The target is a plasmid stabilization protein from an unclassified Algoriphagus, or possibly one domain of it.

Target sequence: MKVIWSKKAISDYHSIIDYLIMNWSESSAEKFIDQVLVKIHLIKTHPEAFEKTNFKKVSKMVITKQITLFFRVSKSRVYLFRFWNNYQNPEKLSL

Starting nanobody binder, numbered sequentially along the chain: EVQLVESGGGLVQAGGSLRLSCVASGIDISNLMLAWYRQPPGNERDWVATIVDEGTYYADSVKGRFTVSRDNAKNTLYLQMNSLEPEDTATYYCWDPKRFIWGQGTLVTVSS

The two are predicted to dock like this:
């Protein structure tokens, strides 16, 4: 199953990594990267196990306490839309 | 052992072009997520560009000027840098996020 990243998802991913390296440690960034890999694997193996959101055909999954992944599974592909900081104003979320 | 080795850095005039290479050994780079980062003198590393599968992605500061690509046959990641500005002066690193492996870097200096 192929994984397709949106421009926003790639930008979010790298912004989170930069933040973690700068403000915490490389170890913290490595843990985040590992969690993303683990959670993408879960989506690939259990594509129907995840709850839908109010956005059309978009599912979500918690990556860490602070970060939620928004995604869609369609036609044997996983589309990653956003890595969202849960403590942000949710009205700023656009998918 | 997995290694990433950058090359192609040097001194270039503003407005000029340069192509960086990152040769990988010990892994097959086909279909991996690989990234270019840069560290300006006295500053933190910043994301520059990412390639994953067929998709390419860029930081806003380099969009339209830089192009990331790879040659699977040569197991090499490239960064084509055009319209270089003094603010692009940095050490450039290629990076494998999955293995958390950085190259040693290649210095790019852009003079006015």
């Amino acid at each position: 199953m192929k994984v397709i990243w949106s421009k926003k998802a790639i930008s979010d991913y790298h912004s989170i990594i930069d933040y973690l390296i700068m403000n915490w440690s490389e170890s913290s960034a490595e843990k985040f990267i590992d969690q993303v890999l683990v959670k993408i694997h879960l989506i690939k193996t259990h594509p129907e196990a995840f709850e839908k959101t109010n956005f059309k055909k978009v599912s979500k999954m918690v990556i860490t306490k602070q970060i939620t992944l928004f995604f869609r599974v369609s036609k044997s592909r996983v589309y990653l839309f956003r890595f969202w900081n849960n403590y942000q104003n949710p009205e700023k979320l656009s998918l | 052992e997995v290694q990433l080795v950058e090359s192609g850095g040097g001194l270039v005039q503003a407005g000029g072009s340069l192509r960086l290479s990152c040769v990988a050994s010990g892994i097959d780079i086909s279909n991996l997520m690989l990234a270019w980062y840069r560290q300006p003198p006295g500053n933190e590393r910043d994301w520059v560009a990412t390639i994953v599968d067929e998709g390419t992605y860029y930081a806003d500061s380099v969009k339209g000027r830089f192009t990331v690509s790879r040659d699977n046959a040569k197991n090499t990641l490239y960064l084509q840098m055009n319209s270089l500005e003094p603010e692009d002066t940095a050490t450039y690193y290629c990076w494998d996020p999955k293995r958390f492996i950085w190259g040693q870097g290649t210095l790019v200096t852009v003079s006015s």

Every structure and outcome here comes from computational prediction, and none has been measured in an assay.

## Mutant 1: Y57A

The prediction is that Y57A greatly strengthens binding. In the binder's CDR2, Tyr57 lies against target Trp5, Lys7 and Ile10 and hydrogen-bonds to the Trp5 backbone. Alanine gives up Trp5 but keeps Lys7 and Ile10, while the backbone of binder Thr56 gains a hydrogen bond to Lys7. Removing the ring probably lets the loop settle closer. This mutant becomes the parent.

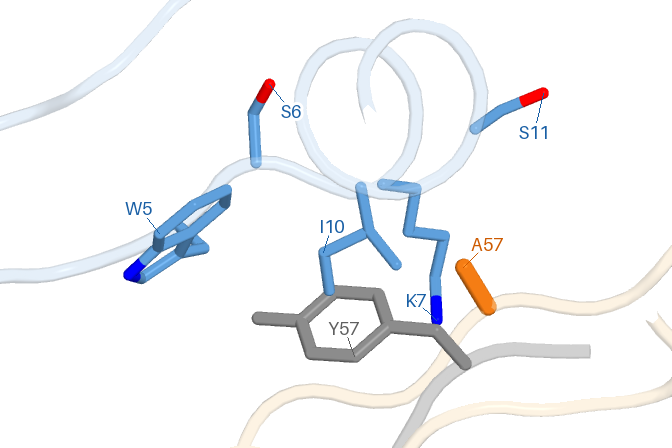
Y57A beside target Trp5, Lys7 and Ile10, with the old side chain gray, the new one orange and target residues blue. The close-ups each come from a single predicted structure, whose polar contacts are dashed; the discussion ignores those that don't recur across predictions.

## Mutant 2: G55T

Introducing G55T gives tighter predicted binding. Gly55, also in CDR2, makes no consistent contact, whereas threonine rests against target Lys7 and Ile10. Its short, branched side chain plausibly covers nonpolar surface that glycine leaves bare. The substitution is carried forward.

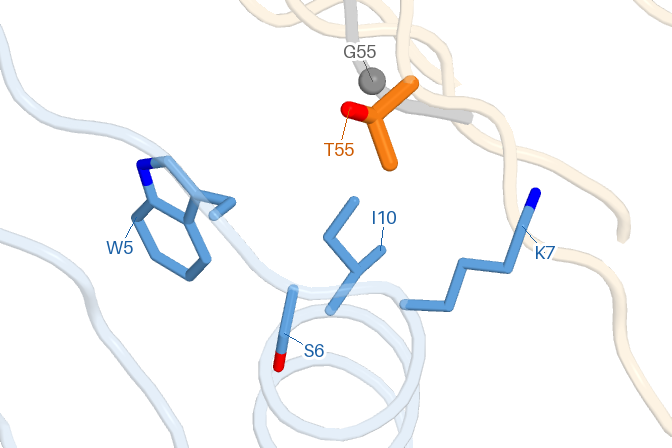
G55T with target Trp5, Ser6, Lys7 and Ile10.

## Mutant 3: A57Y

In the A57Y mutant, the modelled interaction is greatly weakened. The restored tyrosine regains its hydrogen bond to the target's Trp5 backbone and touches Trp5, Lys7 and Ile10, but binder Arg45 loses a salt bridge to target Glu26. The ring's extra contacts apparently do not repay the cost of accommodating it. The parent keeps Ala57.

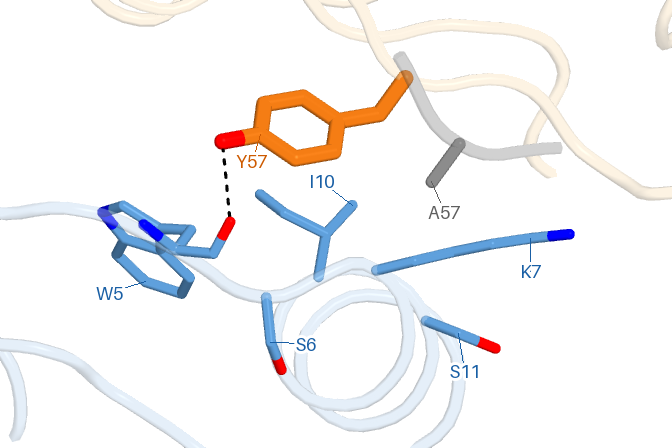
A57Y with target Trp5, Lys7, Ile10 and Ser11.

## Mutant 4: T55S+K98R

Following T55S+K98R, the complex is predicted to be less stable. Serine only grazes target Trp5 and Ile10, where threonine sat against Lys7 and Ile10. In CDR3, Arg98 makes fuller contact with target Leu37 than lysine did. Losing the threonine methyl group is a plausible cause, but the substitutions are not tested separately, and neither is kept.

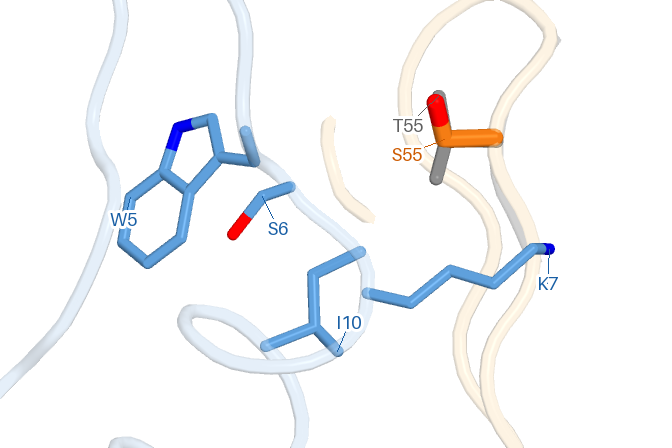
T55S with target Trp5, Ser6, Lys7 and Ile10.

## Mutant 5: D53N

The computed effect of D53N on binding is neutral. Asp53 in CDR2 forms a salt bridge with target Lys2, which the uncharged asparagine exchanges for a hydrogen bond to the backbone of target Val3. The charge pair therefore seems replaceable. The parent is unchanged.

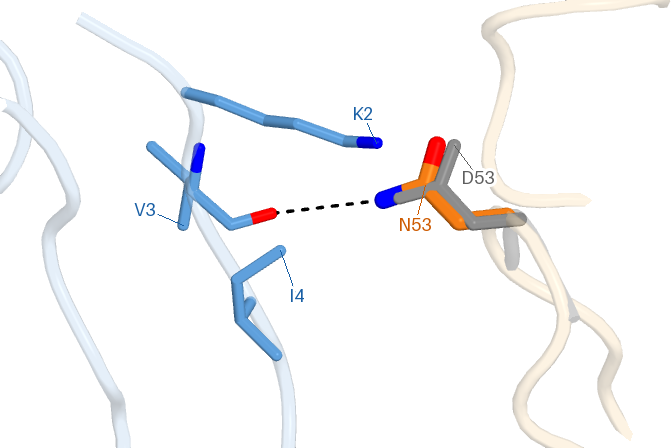
D53N with target Lys2, Val3 and Ile4.

## Mutant 6: T50D

When T50D is introduced into the parent, predicted binding declines sharply. Thr50 in CDR2 touches target Ile10 and His14 and hydrogen-bonds to the histidine. The mutant cannot be placed reliably on the target, so its contacts are unknown. A carboxylate may be costly to bury beside Ile10, where threonine offers both nonpolar surface and a hydroxyl. Thr50 stays.

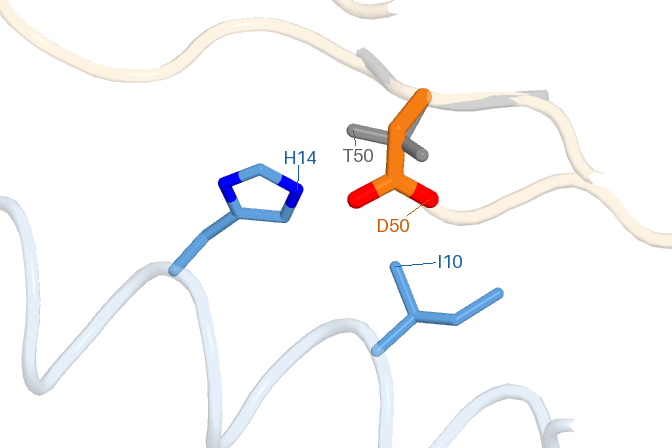
T50D, laid onto the parent's pose, with target Ile10 and His14.

## Mutant 7: V52I+Y58V

V52I+Y58V is expected to leave binding essentially unchanged. In CDR2, Val52 touches target Trp5 and Ile10, while isoleucine retains only Trp5. Binder Tyr58 merely brushes target Ser11, and valine there has no lasting contact. Both substitutions appear tolerated, although opposing effects could cancel. Neither is adopted.

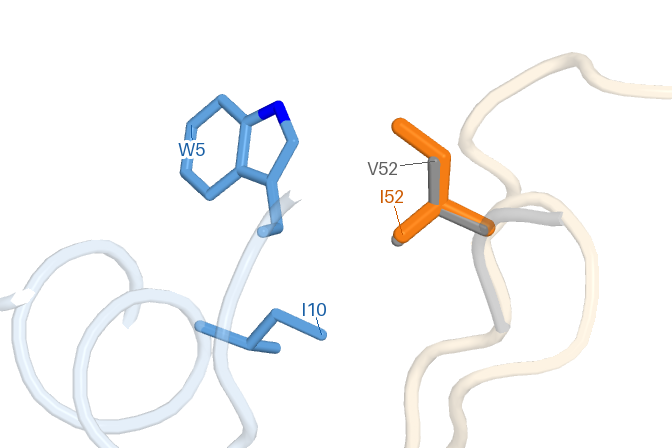
V52I with target Trp5 and Ile10.

## Mutant 8: D53E

With D53E, predicted binding holds steady. The longer glutamate preserves the salt bridge to target Lys2 and also lies against that residue. Together with D53N, this suggests that neither the exact reach nor the charge of binder position 53 matters much. The parent retains aspartate.

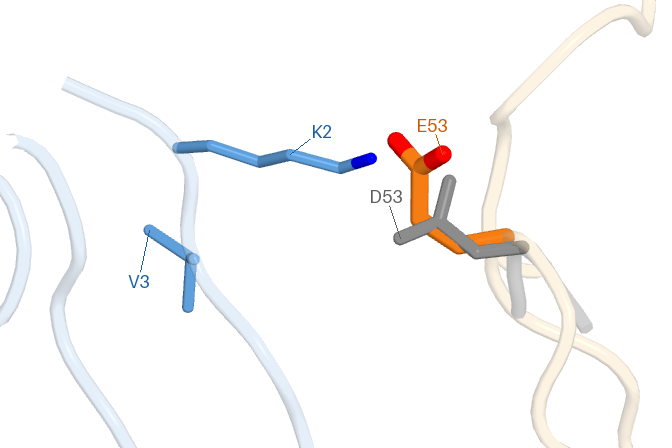
D53E with target Lys2 and Val3.

## Mutant 9: A57I

In the A57I mutant, the predicted interaction is much weaker. Isoleucine touches target Lys7 and Ile10, but the backbone hydrogen bond from binder Thr56 to Lys7 disappears, as does the contact between binder Trp47 and target Ser11. Like tyrosine, it probably holds the loop away from the target, so nonpolar character alone seems insufficient. Ala57 remains.

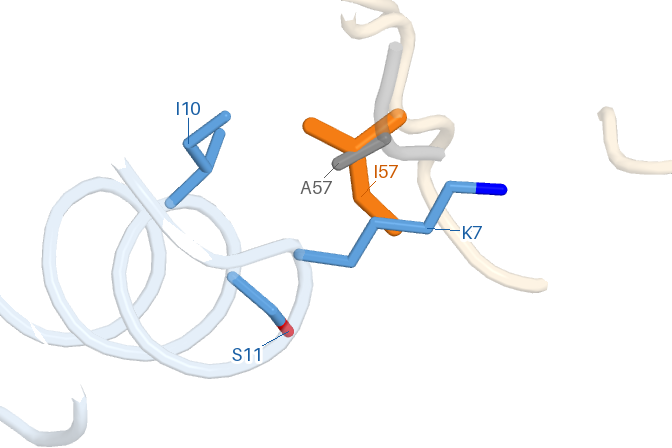
A57I with target Lys7, Ile10 and Ser11.

## Mutant 10: D53G+F100W

Following D53G+F100W, the modelled complex is more stable. Glycine forfeits the salt bridge to target Lys2. In CDR3, Phe100 touches target Glu30, Ile33 and Asp34; tryptophan leaves Asp34 but extends across Ile21, Glu26, Ala29, Glu30 and Ile33. The larger ring suits this broad, partly nonpolar helical surface and may explain the gain, although no mutant separates it from the glycine. Both substitutions enter the parent.

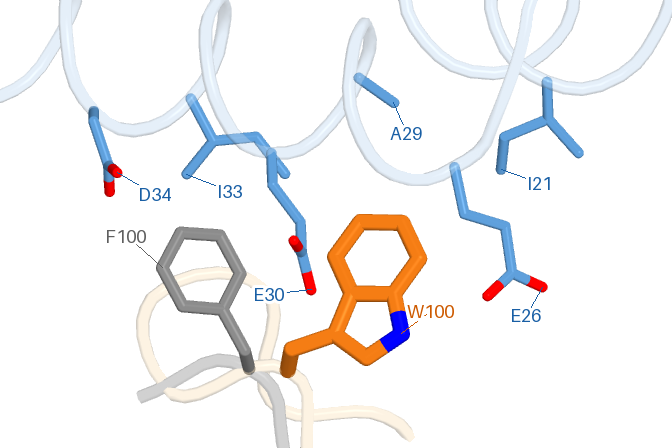
F100W with target Ile21, Glu26, Ala29, Glu30, Ile33 and Asp34.

## Mutant 11: V52F

The predicted effect of V52F on binding is negative. Phenylalanine keeps target Trp5 but loses Ile10, and framework Trp47 of the binder also parts from Ile10. Since isoleucine at position 52 loses Ile10 without evident cost in its double mutant, the likelier problem is an aromatic ring disturbing its neighbors. Val52 is retained.

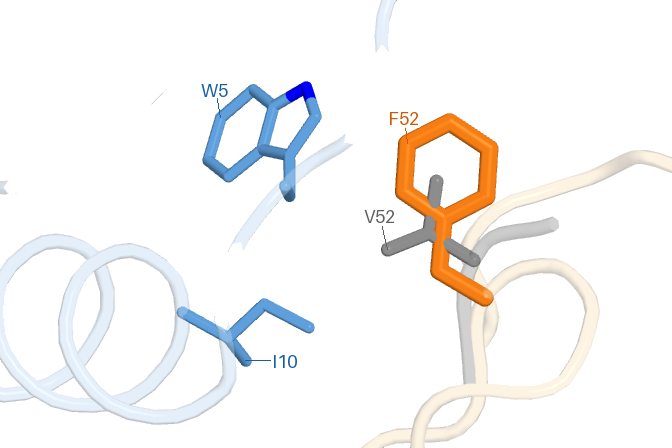
V52F with target Trp5 and Ile10.

## Mutant 12: M33W

When M33W is introduced, computed binding falls steeply. Met33 in CDR1 lies against target Trp5 and Tyr13, and tryptophan reaches His14 as well. However, binder Thr55 loses contact with Trp5, and binder Glu44 with target Met22. Flexible methionine probably fits against these aromatic residues in a way that a large, rigid ring cannot. The substitution is discarded.

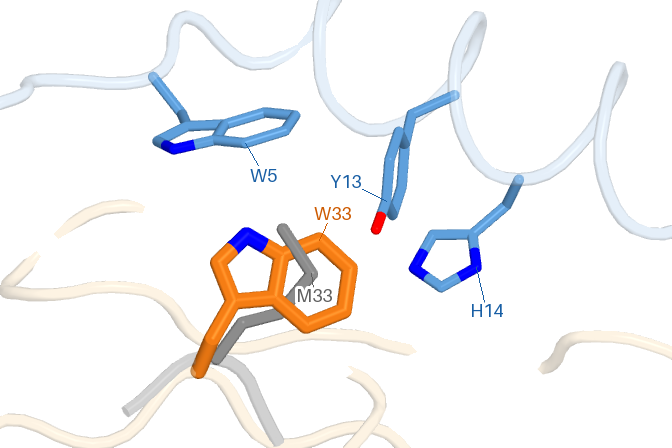
M33W with target Trp5, Tyr13 and His14.

## Mutant 13: A35F

A35F is predicted to weaken binding. Ala35 in CDR1 only skims target His14, whereas phenylalanine presses against Tyr13 and His14. Binder Tyr37 loses its hydrogen bond and packing with His14, suggesting that the new ring displaces a more useful partner. The parent keeps alanine.

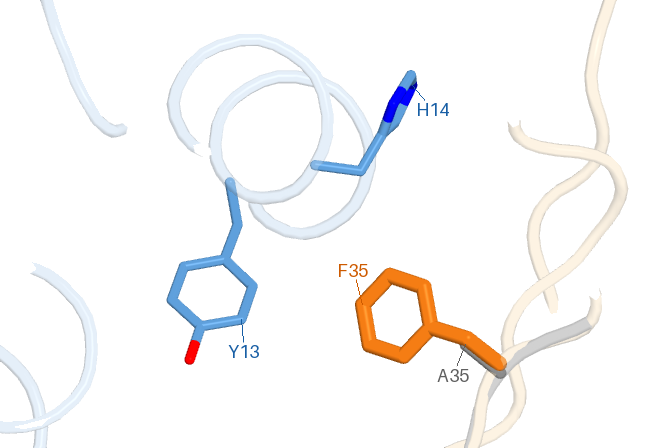
A35F with target Tyr13 and His14.

## Mutant 14: T56S

Introducing T56S leaves expected binding about the same. Both residues hydrogen-bond to target Lys7 through their own backbone, which probably explains why the methyl group at this CDR2 position is dispensable. Thr56 stays in the parent.

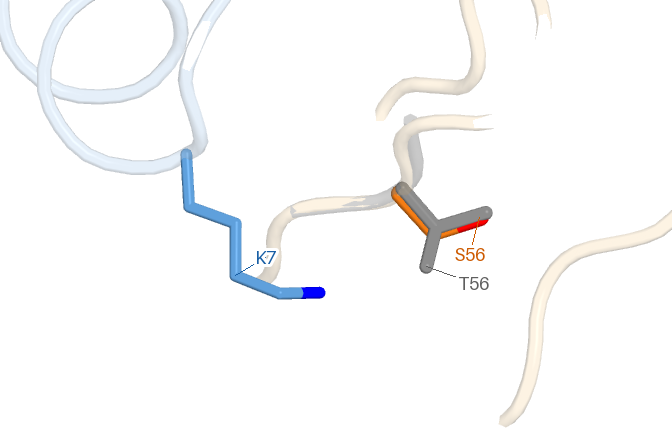
T56S with target Lys7.

## Mutant 15: M33R+A35S

In the M33R+A35S mutant, the modelled interaction is severely weakened. No dependable arrangement of the complex emerges, so the new contacts cannot be read. Arginine would bring a charge to where binder Met33 meets target Trp5 and Tyr13, and serine would add a hydroxyl near target His14. Either could contribute, and neither is carried forward.

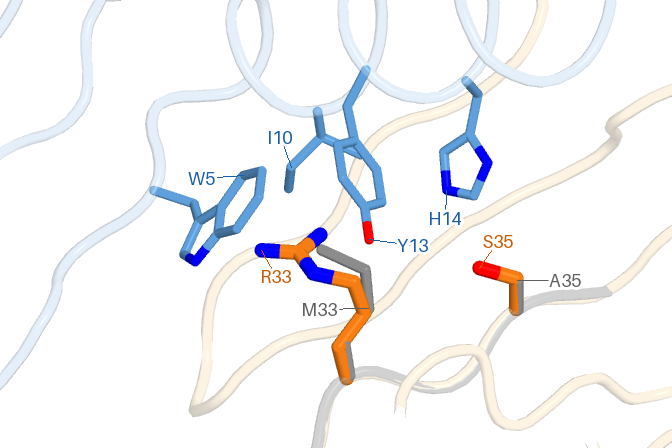
M33R+A35S, laid onto the parent's pose, with target Trp5, Ile10, Tyr13 and His14.

## Mutant 16: T50N

Following T50N, the predicted complex is less stable. Asparagine still touches target Ile10 and hydrogen-bonds to His14, so its own contacts do not explain the decline. Elsewhere, binder Tyr37 loses its hydrogen bond to target Asp18. As with aspartate, a more polar group may fit this site less well than threonine, which is retained.

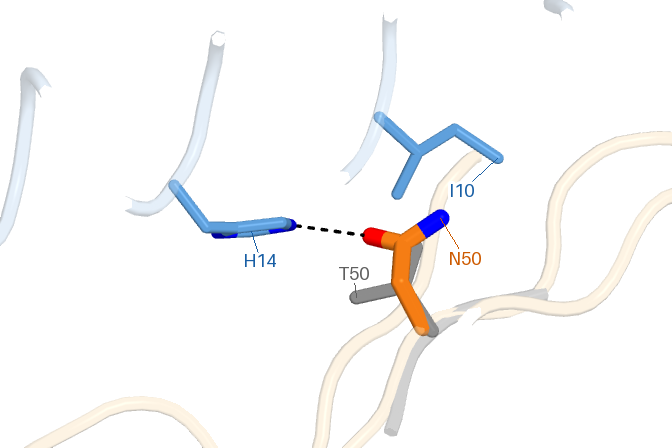
T50N with target Ile10 and His14.

## Mutant 17: A57K

The computed effect of A57K on binding is strongly negative. Ala57 sits against target Lys7 and Ile10, but the lysine mutant yields no trustworthy model of the complex. Repulsion from Lys7 is possible, though size is the explanation that also fits tyrosine and isoleucine. The parent is unchanged.

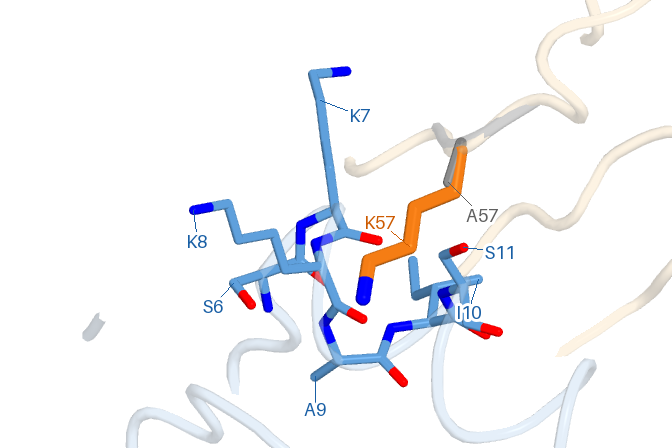
A57K, laid onto the parent's pose, with target Ser6 through Ser11.

## What the target favors

The best design overall is mutant 10, which carries D53G+G55T+Y57A+F100W. Its interface is modelled with confidence, and its predicted binding is far stronger than that of the starting nanobody.

Final sequence: EVQLVESGGGLVQAGGSLRLSCVASGIDISNLMLAWYRQPPGNERDWVATIVGETTAYADSVKGRFTVSRDNAKNTLYLQMNSLEPEDTATYYCWDPKRWIWGQGTLVTVSS

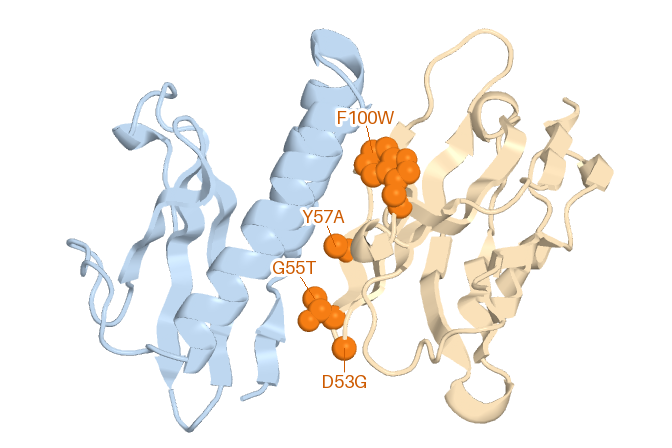
The final complex, with the target pale blue, the binder pale orange and side chains that differ from the start as orange spheres.

The predictions favor a compact CDR2 against target Trp5, Lys7 and Ile10. Binder position 57 does best with alanine, position 55 with threonine, and position 52 with a modest aliphatic residue such as valine. Position 56 contributes through its backbone and accepts serine or threonine, while position 53 does not appear to need its salt bridge.

Around target Tyr13 and His14, the models favor flexible Met33, small Ala35 and hydroxyl-bearing Thr50 on the binder. Framework Tyr37 and Trp47 hydrogen-bond to His14, and binder Trp95 covers target Ile17 and Ile33, although none of these is varied. A large aromatic side chain appears welcome at binder position 100, facing target Ile21, Ala29 and Ile33, but tryptophan is tested there only alongside D53G.

The predictions argue against bulk at binder position 57, large aromatic rings at 33, 35 and 52, and aspartate or asparagine at 50. At these sites, a side chain that reaches more of the target often costs its neighbors their contacts, and the close fit of the whole surface appears to matter more.